Designing a minibinder against pseudoazurin

The binder covers a surface of pseudoazurin formed by an acidic loop, a short methionine-bearing stretch and a helix that mixes arginines with valines. All structures and shifts in binding described here are computed, not measured.

The target sequence: MYNYTKLFTFLSLLILSKAGFAETIQIEFTEDDAYSIQVAHINAGDTIEWLPKNEGHNVEFFGGPDMSSMPPTSEMDEPHTVVFKASGIYLYGCTPHADMGMLGLVIVDNDFHNLNAIKKIQFSRVGRSVLQRLLKIAQTSLSLK

The starting binder, a helical protein of 84 residues: MRNLVKLYAEVRREAKREGLSKEETKNLFVKRVVEAGVSEKLAEELYYVLQQGYSPGDIEGLVEALLDFLSEEEQEIVRKAFGD

Predicted complex (target, then binder):
């Protein structure tokens, strides 16, 4: 009946051991064919977990700081988890909807060294417009607007 | 541009009220924008720009997104169709 005391002590030690470690951020597929966080600022070693709360979407990476070693494309409507180790800008989107503007950015360590490479990635007129907007948001000071 | 943003918001509310699918919602918006004198291609592009930029209570941000997207010629077409 009091096994909770031993479990609580063990859980407390696990929590303390993780206090200096990476965080996990959740991004949802929304009912508006979008990502719930379109620009995520994280630290190297942080995890993003995409949650398929609305059907018809996935996560495909179109660019990153190492174009030869990008995170994998998720299956449609599946949870997807990525640990981000390399600093820089990652551009992703929904495979069938990227040209309709379903895009997102992950900015690791506030590192913009690969900005020009990200800007060159080709999309439809709508996709290019959304990318430009997201890059503007990503580069704006963290002071609130 | 503000009237176009208001039209988009009205279409969203109607779609929710009537239980329209995502495709039906887009088609309703496109139909109304085309009826106002905008090409079907531009109306479809405007739907997606508005969808990806939509934030309730931030009409000015969405107006800015529209102005950044549209050429000057296209801005005149939209102003003629919707006013302000």
């Amino acid at each position: 009946m009091y096994n909770y005391t031993k479990l609580f002590t063990f859980l407390s030690l696990l929590i303390l051991s993780k206090a200096g470690f990476a965080e996990t951020i959740q991004i949802e597929f929304t009912e508006d064919d979008a990502y719930s966080i379109q620009v995520a600022h994280i630290n190297a070693g942080d995890t993003i977990e995409w949650l398929p709360k609305n059907e018809g979407h996935n996560v495909e990476f179109f660019g990153g700081p190492d174009m030869s070693s990008m995170p994998p494309t998720s299956e449609m409507d599946e949870p997807h988890t990525v640990v981000f180790k390399a600093s820089g800008i990652y551009l992703y989107g929904c495979t069938p909807h990227a040209d309709m503007g379903m895009l997102g950015l992950v900015i690791v360590d506030n590192d913009f060294h690969n900005l020009n490479a990200i800007k060159k990635i080709q999309f439809s007129r709508v996709g290019r417009s959304v990318l430009q907007r997201l890059l503007k948001i990503a580069q704006t000071s963290l002071s609130l607007k | 541009m503000r009237n176009l943003v208001k039209l988009y918001a009205e279409v969203r509310r109607e779609a929710k009220r009537e239980g329209l699918s995502k495709e039906e919602t887009k088609n309703l918006f496109v139909k109304r924008v085309v009826e106002a004198g905008v090409s079907e291609k531009l109306a479809e592009e405007l739907y997606y720009v508005l969808q990806q930029g939509y934030s309730p209570g931030d009409i000015e941000g969405l107006v800015e997104a529209l102005l950044d997207f549209l050429s000057e010629e296209e801005q005149e077409i939209v102003r003629k169709a919707f006013g302000d």

Each round alters the template, meaning the best design so far, and is judged against it. Changed residues always belong to the binder, and the partners they touch to the target.

Round 1. Arg12 forms a salt bridge with the target's Asp32, while Glu45 pairs with Arg125 and touches Val126. Does R12N with E45H sacrifice binding strength?

Prediction: Yes, a great deal, and no reliable bound arrangement emerges. Removing two charge pairs is a plausible cause, though their shares cannot be separated.

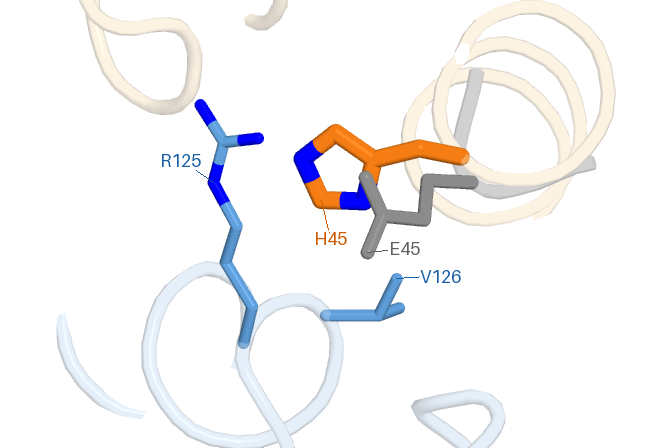
E45H, overlaid on the earlier pose, near Arg125 and Val126, with the old side chain gray, the new one orange and target residues blue. Only one of the repeated predictions is pictured each time, with dashes for its possible hydrogen bonds; the text counts only contacts that most of the models share.

Round 2. Leu70, in a loop, only grazes Arg125. What does L70A mean for target engagement?

Prediction: Probably stronger engagement, and L70A enters the template. Ala70 also just grazes Arg125. Elsewhere, the binder's Lys22 gains a hydrogen bond to the backbone of Glu31, while its Asp68 loses a salt bridge to Lys136. These mixed shifts offer no clear explanation.

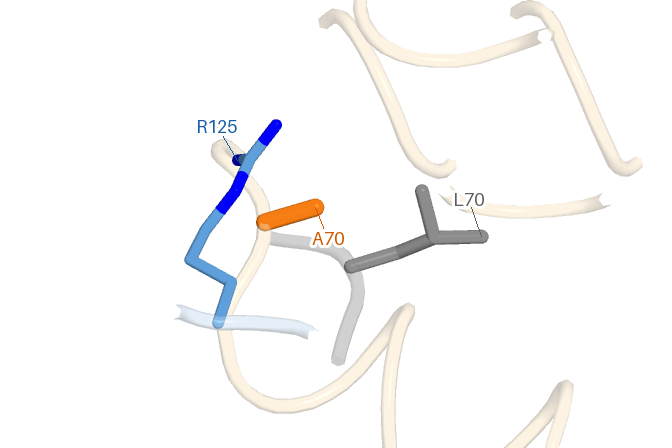
L70A beside target Arg125, with the old binder overlaid on the new pose.

Round 3. Gln51, in helix 3, lightly brushes Asp32 and Asp33. How does Q51R look for binding?

Prediction: Poor; binding deteriorates. Arg51 lies against both aspartates and forms a salt bridge with Asp33, attractive contacts that leave the decline unexplained.

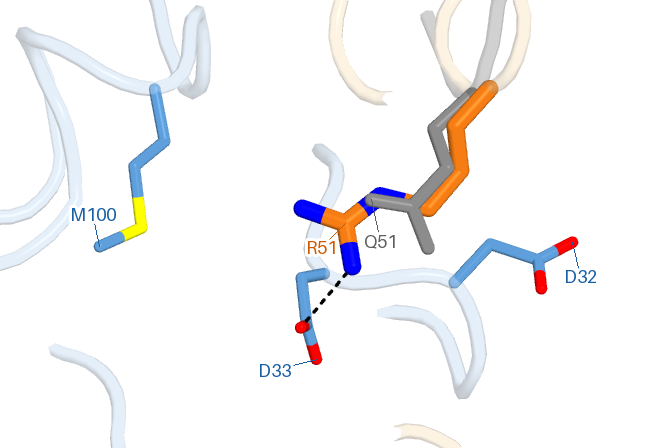
Q51R with target Asp32, Asp33 and Met100.

Round 4. Arg12 pairs with Asp32, Gln51 skims the acidic loop, and Ser39 and Tyr47 make no lasting contact. Do R12K, S39D, Y47F and Q51R together sacrifice binding strength?

Prediction: No, strength improves, and all four are kept. Lys12 preserves the Asp32 bridge, Arg51 pairs with Asp33, and the binder's Lys41 no longer sits near the target's Arg125. Reduced repulsion may help, but no single change can take the credit.

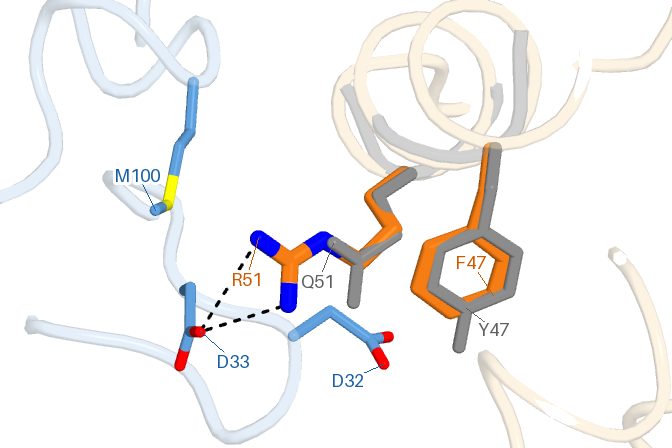
Q51R and Y47F with target Asp32, Asp33 and Met100.

Round 5. Glu74, in helix 5, forms a salt bridge with Arg125. What follows from E74Q for target engagement?

Prediction: Probably much weaker engagement. Gln74 finds no stable partner, and the binder's Gln52 and Asp68 each lose a hydrogen bond. Glutamine is nearly the same size as glutamate, so the negative charge seems to be what matters.

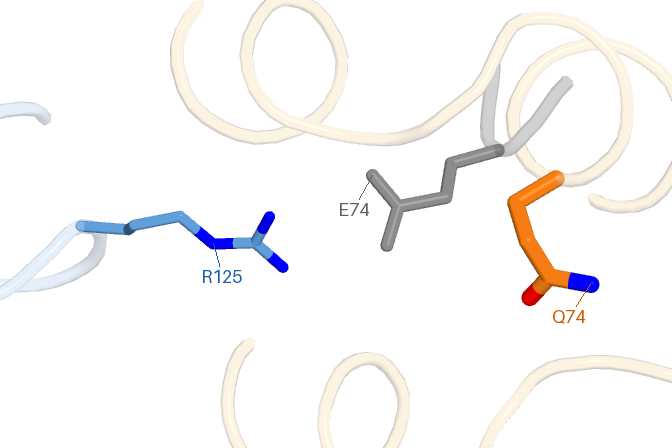
E74Q beside target Arg125.

Round 6. Asp58, in helix 4, pairs with Arg133. How does D58Y look for binding?

Prediction: Poor; binding weakens. Tyr58 hydrogen-bonds to Gln38 and rests against Arg133 and Ile137, which apparently does not repay the lost salt bridge.

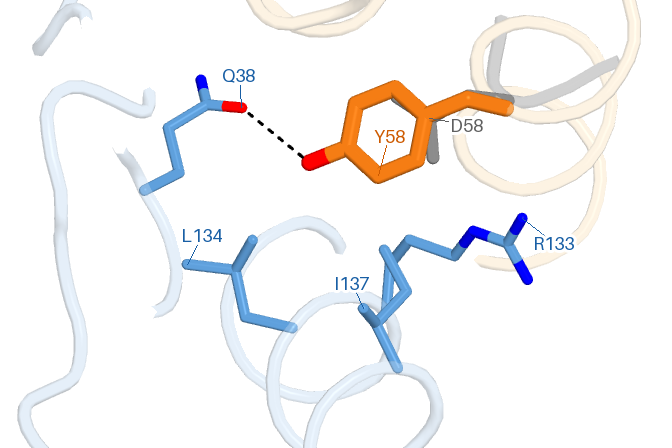
D58Y with target Gln38, Arg133, Leu134 and Ile137.

Round 7. Lys12 pairs with Asp32 and Arg51 with Asp33, Asp39 has no regular partner, and Ala70 grazes Arg125. Do K12R, D39S, R51Q and A70M sacrifice binding strength?

Prediction: No, strength is roughly preserved, and the template stands. Arg12 keeps the bridge, Gln51 touches Asp32, and Met70 scarcely reaches Arg125. The salt bridge from position 51 appears dispensable here.

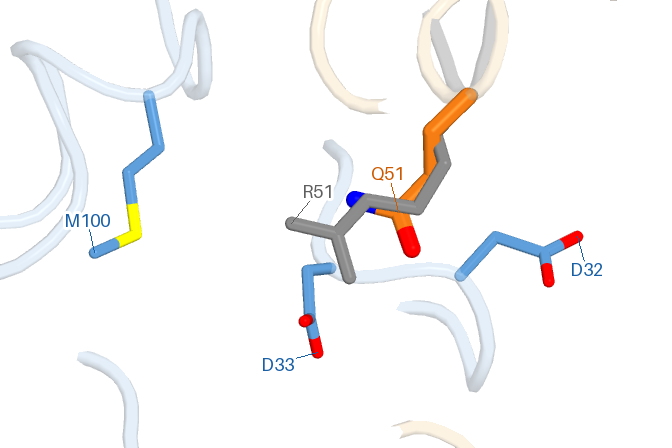
R51Q with target Asp32, Asp33 and Met100.

Round 8. Val49, in helix 3, touches Val126, while Phe69, in helix 4, spreads across Arg125, Arg128, Ser129 and Gln132. What do V49M and F69E do to target engagement?

Prediction: Probably weaker engagement. Met49 reaches Val126, Ser129 and Val130. Glu69 touches Arg125 and pairs with Arg128 but covers less of the helix. Either crowding at position 49 or loss of the broad ring could be responsible.

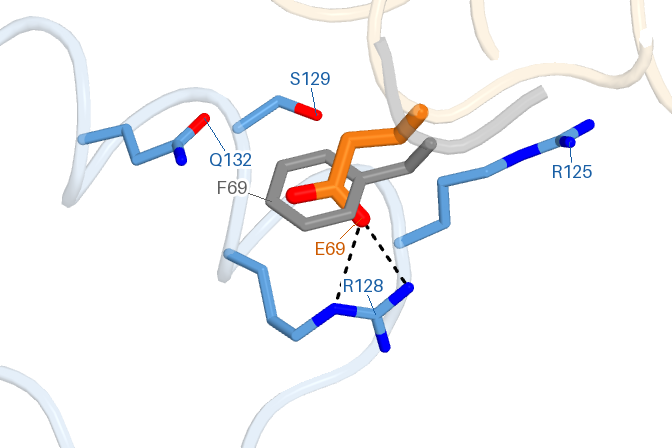
F69E with target Arg125, Arg128, Ser129 and Gln132.

Round 9. Tyr54, in a loop, hardly reaches Gln38, and Ile59, in helix 4, has no lasting target contact. How do Y54Q and I59Q look for binding?

Prediction: Promising: binding improves, and both join the template. Gln54 hydrogen-bonds to Gln38 and to the backbone of Tyr35 and Ser36, while Gln59 stays off the target. An amide that both donates and accepts hydrogen bonds plausibly suits this loop, although neither change is tested alone.

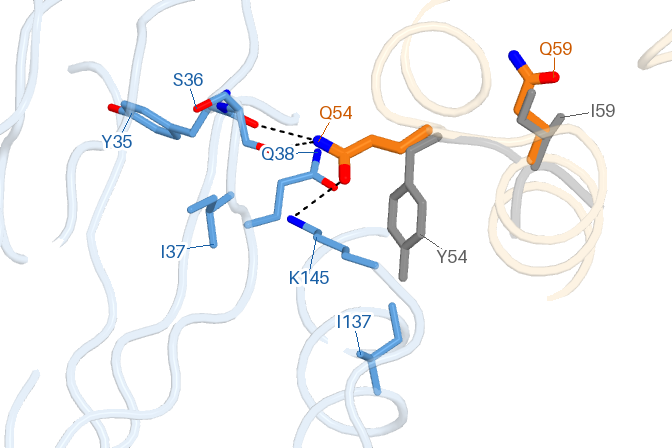
Y54Q and I59Q with target residues including Tyr35, Ser36 and Gln38.

Round 10. Ala70 makes only glancing contact with Arg125. What is the consequence of A70L for target engagement?

Prediction: Probably no real change, so alanine stays. Leu70 settles against Arg125 as the binder's Glu45 loses its packing there, perhaps an even trade. Alanine's earlier advantage seems to depend on the surrounding sequence.

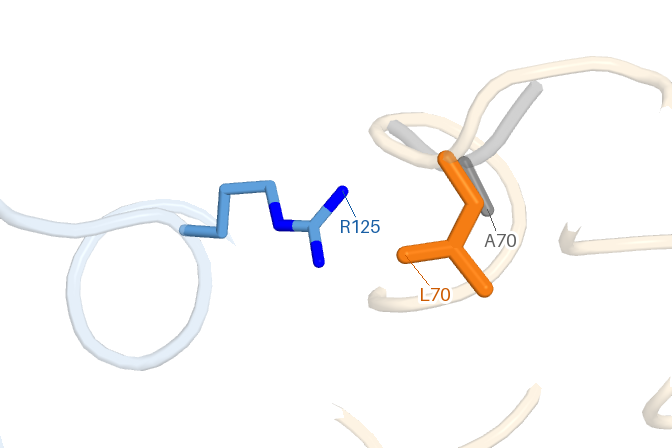
A70L beside target Arg125.

Round 11. Glu45 and Glu74 both pair with Arg125, Ala70 brushes it, and Arg51 pairs with Asp33. Do E45R, R51K, A70D and E74M sacrifice binding strength?

Prediction: Yes, severely, and the binder cannot be placed with confidence. The target's Arg125 loses both acidic partners and would face another arginine, a likely source of trouble.

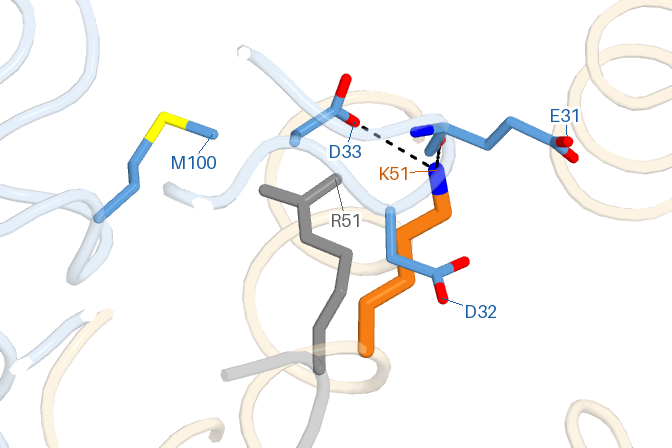
R51K with target Glu31, Asp32, Asp33 and Met100.

Round 12. Leu62, in helix 4, rests on Val130 and Arg133. How does L62G look for binding?

Prediction: Unremarkable, with binding about unchanged, and leucine is retained. The binder backbone at Gly62 and Leu66 now hydrogen-bonds to Ser129, which may offset the missing side chain.

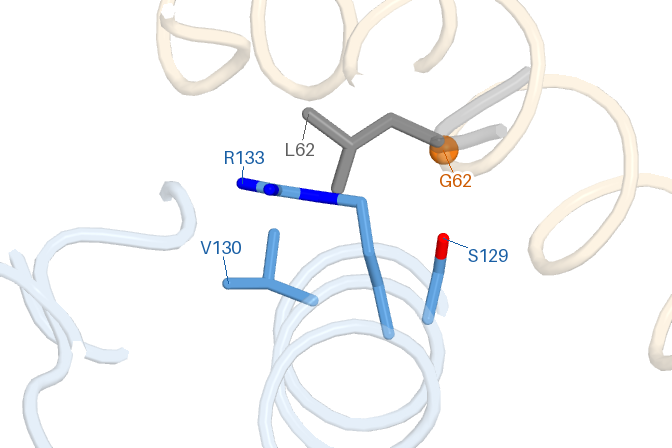
L62G with target Ser129, Val130 and Arg133.

Round 13. Lys22, in helix 2, pairs with Asp33 and bonds to the Glu31 backbone, while Val49 touches Val126. What do K22Y and V49E mean for target engagement?

Prediction: Probably far weaker engagement. Tyr22 holds nothing, Glu49 hydrogen-bonds to Ser129, and the binder's Lys12 and Gln52 lose bonds to the acidic loop. The likely costs are a looser hold on that loop and a charge beside nonpolar valines.

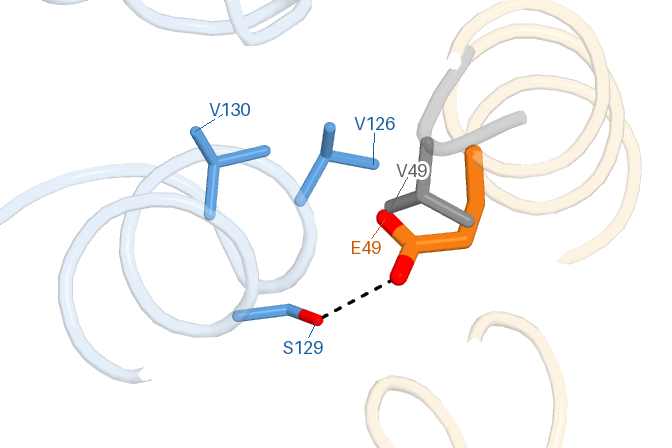
V49E with target Val126, Ser129 and Val130.

Round 14. Gln52, in helix 3, hydrogen-bonds to Gln38 and the Asp33 backbone, and Gln54 bonds to the same loop. Gly61 skims Arg133, and Phe69 covers the target helix. Do Q52L, Q54M, G61D and F69A sacrifice binding strength?

Prediction: Yes, heavily. Leu52 keeps its packing and its own backbone bond to Gln38, but its side chain cannot hydrogen-bond. Met54 and Ala69 make only faint contact, and Asp61 none that lasts. Lost polar bonds and lost packing probably add up.

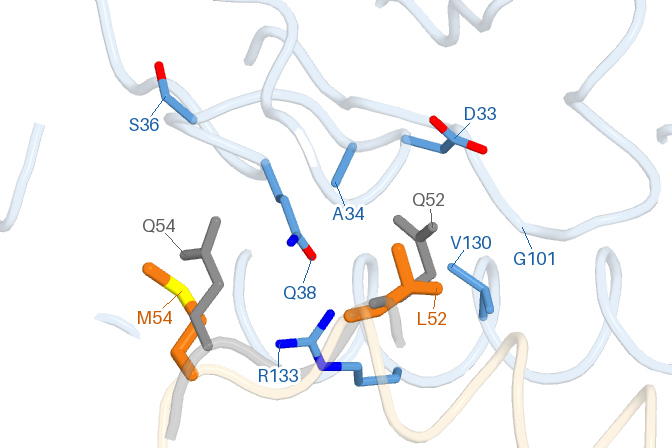
Q52L and Q54M with target residues including Asp33, Ser36, Gln38 and Val130.

Round 15. Phe69 lies across Arg125, Arg128, Ser129 and Gln132. How does F69M look for binding?

Prediction: Unremarkable; binding is much the same, and phenylalanine stays. Met69 touches the same residues, suggesting that nonpolar bulk matters more than an aromatic ring.

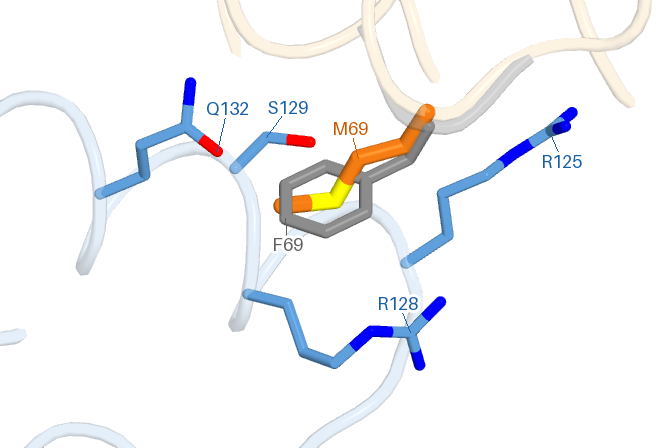
F69M with target Arg125, Arg128, Ser129 and Gln132.

Round 16. Val49 meets Val126, and Arg51 lies against Asp32 while pairing with Asp33. Does V49Y with R51W sacrifice binding strength?

Prediction: Yes, by a wide margin. Tyr49 hydrogen-bonds to Ser129 and Trp51 to both aspartates, yet the binder's Lys22, Glu45 and Tyr48 all lose contacts. The large rings may push their neighbors out of position.

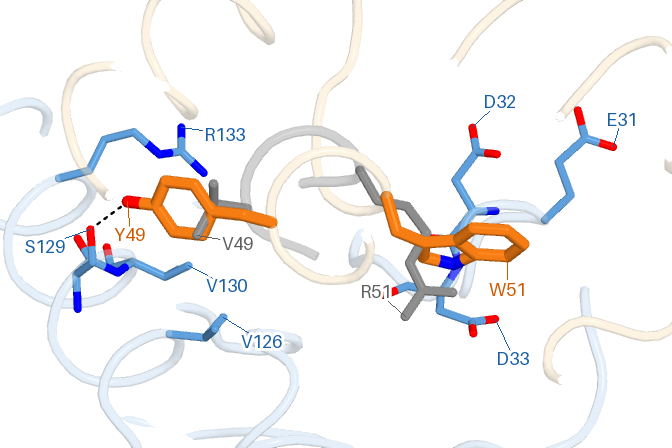
V49Y and R51W with target residues including Asp32, Asp33, Val126 and Ser129.

Round 17. Glu45 pairs with Arg125, Val49 touches Val126, Arg51 pairs with Asp33, and Gly57 brushes Arg133. What follows from E45I, V49H, R51A and G57A for target engagement?

Prediction: Probably much weaker engagement. Ile45 still touches Arg125 and Val126, His49 bonds to Ser129, and the alanines make little or no contact. The binder's Lys22 and Gln54 also lose their bonds to the target backbone. Packing alone seems a poor substitute for the lost polar contacts.

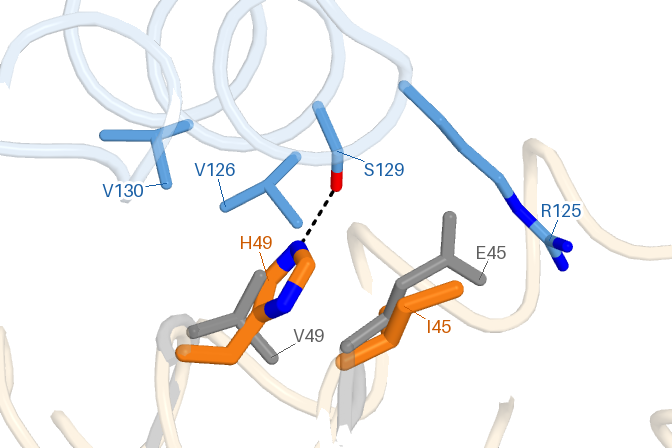
V49H and E45I with target Arg125, Val126, Ser129 and Val130.

Round 18. Lys12, Lys22 and Glu45 pair with Asp32, Asp33 and Arg125 respectively, and Gln54 bonds to Tyr35, Ser36 and Gln38. How do K12V, K22M, E45R and Q54L look for binding?

Prediction: Very poor; binding deteriorates sharply, leaving no dependable model of the complex. Stripping complementary charges from both sides of the interface is the probable cause.

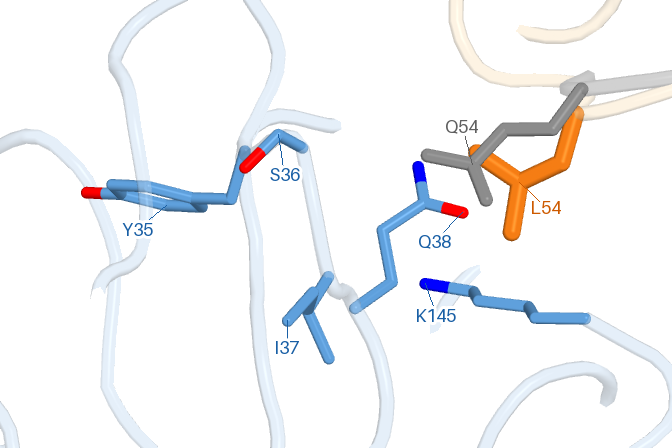
Q54L, overlaid on the earlier pose, with target residues including Tyr35, Ser36 and Gln38.

The best design is the template from round 9, which carries R12K, S39D, Y47F, Q51R, Y54Q, I59Q and L70A. It is predicted to bind far better than the start, through a confidently modelled interface.

Its sequence: MRNLVKLYAEVKREAKREGLSKEETKNLFVKRVVEAGVDEKLAEELFYVLRQGQSPGDQEGLVEALLDFASEEEQEIVRKAFGD

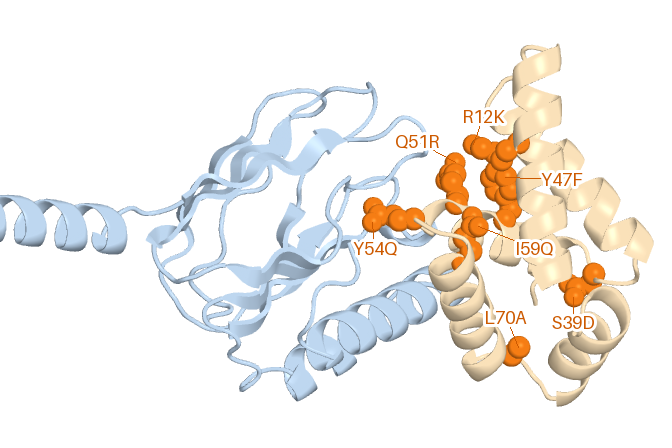
The final complex, with the target pale blue, the binder pale orange and side chains that differ from the start as orange spheres.

The predictions favor a binder that matches charge on both sides of this site. Glu45 and Glu74 meet the target's Arg125, and Asp58 meets its Arg133, with single changes supporting positions 58 and 74. Facing the target's Asp32 and Asp33, they favor lysine or arginine at position 12 and lysine at 22.

Between these anchors, the favored designs have glutamines at 52 and 54 to hydrogen-bond with the target loop, a compact valine at 49, and phenylalanine or methionine at 69, though the evidence for 49, 52 and 54 comes only from combined changes. Positions 62 and 70 are more forgiving, and the effect of arginine at 51 depends on context. The predictions argue against neutralizing or reversing the anchoring charges, putting bulk or charge at 49, and adding new contacts at the expense of those anchors.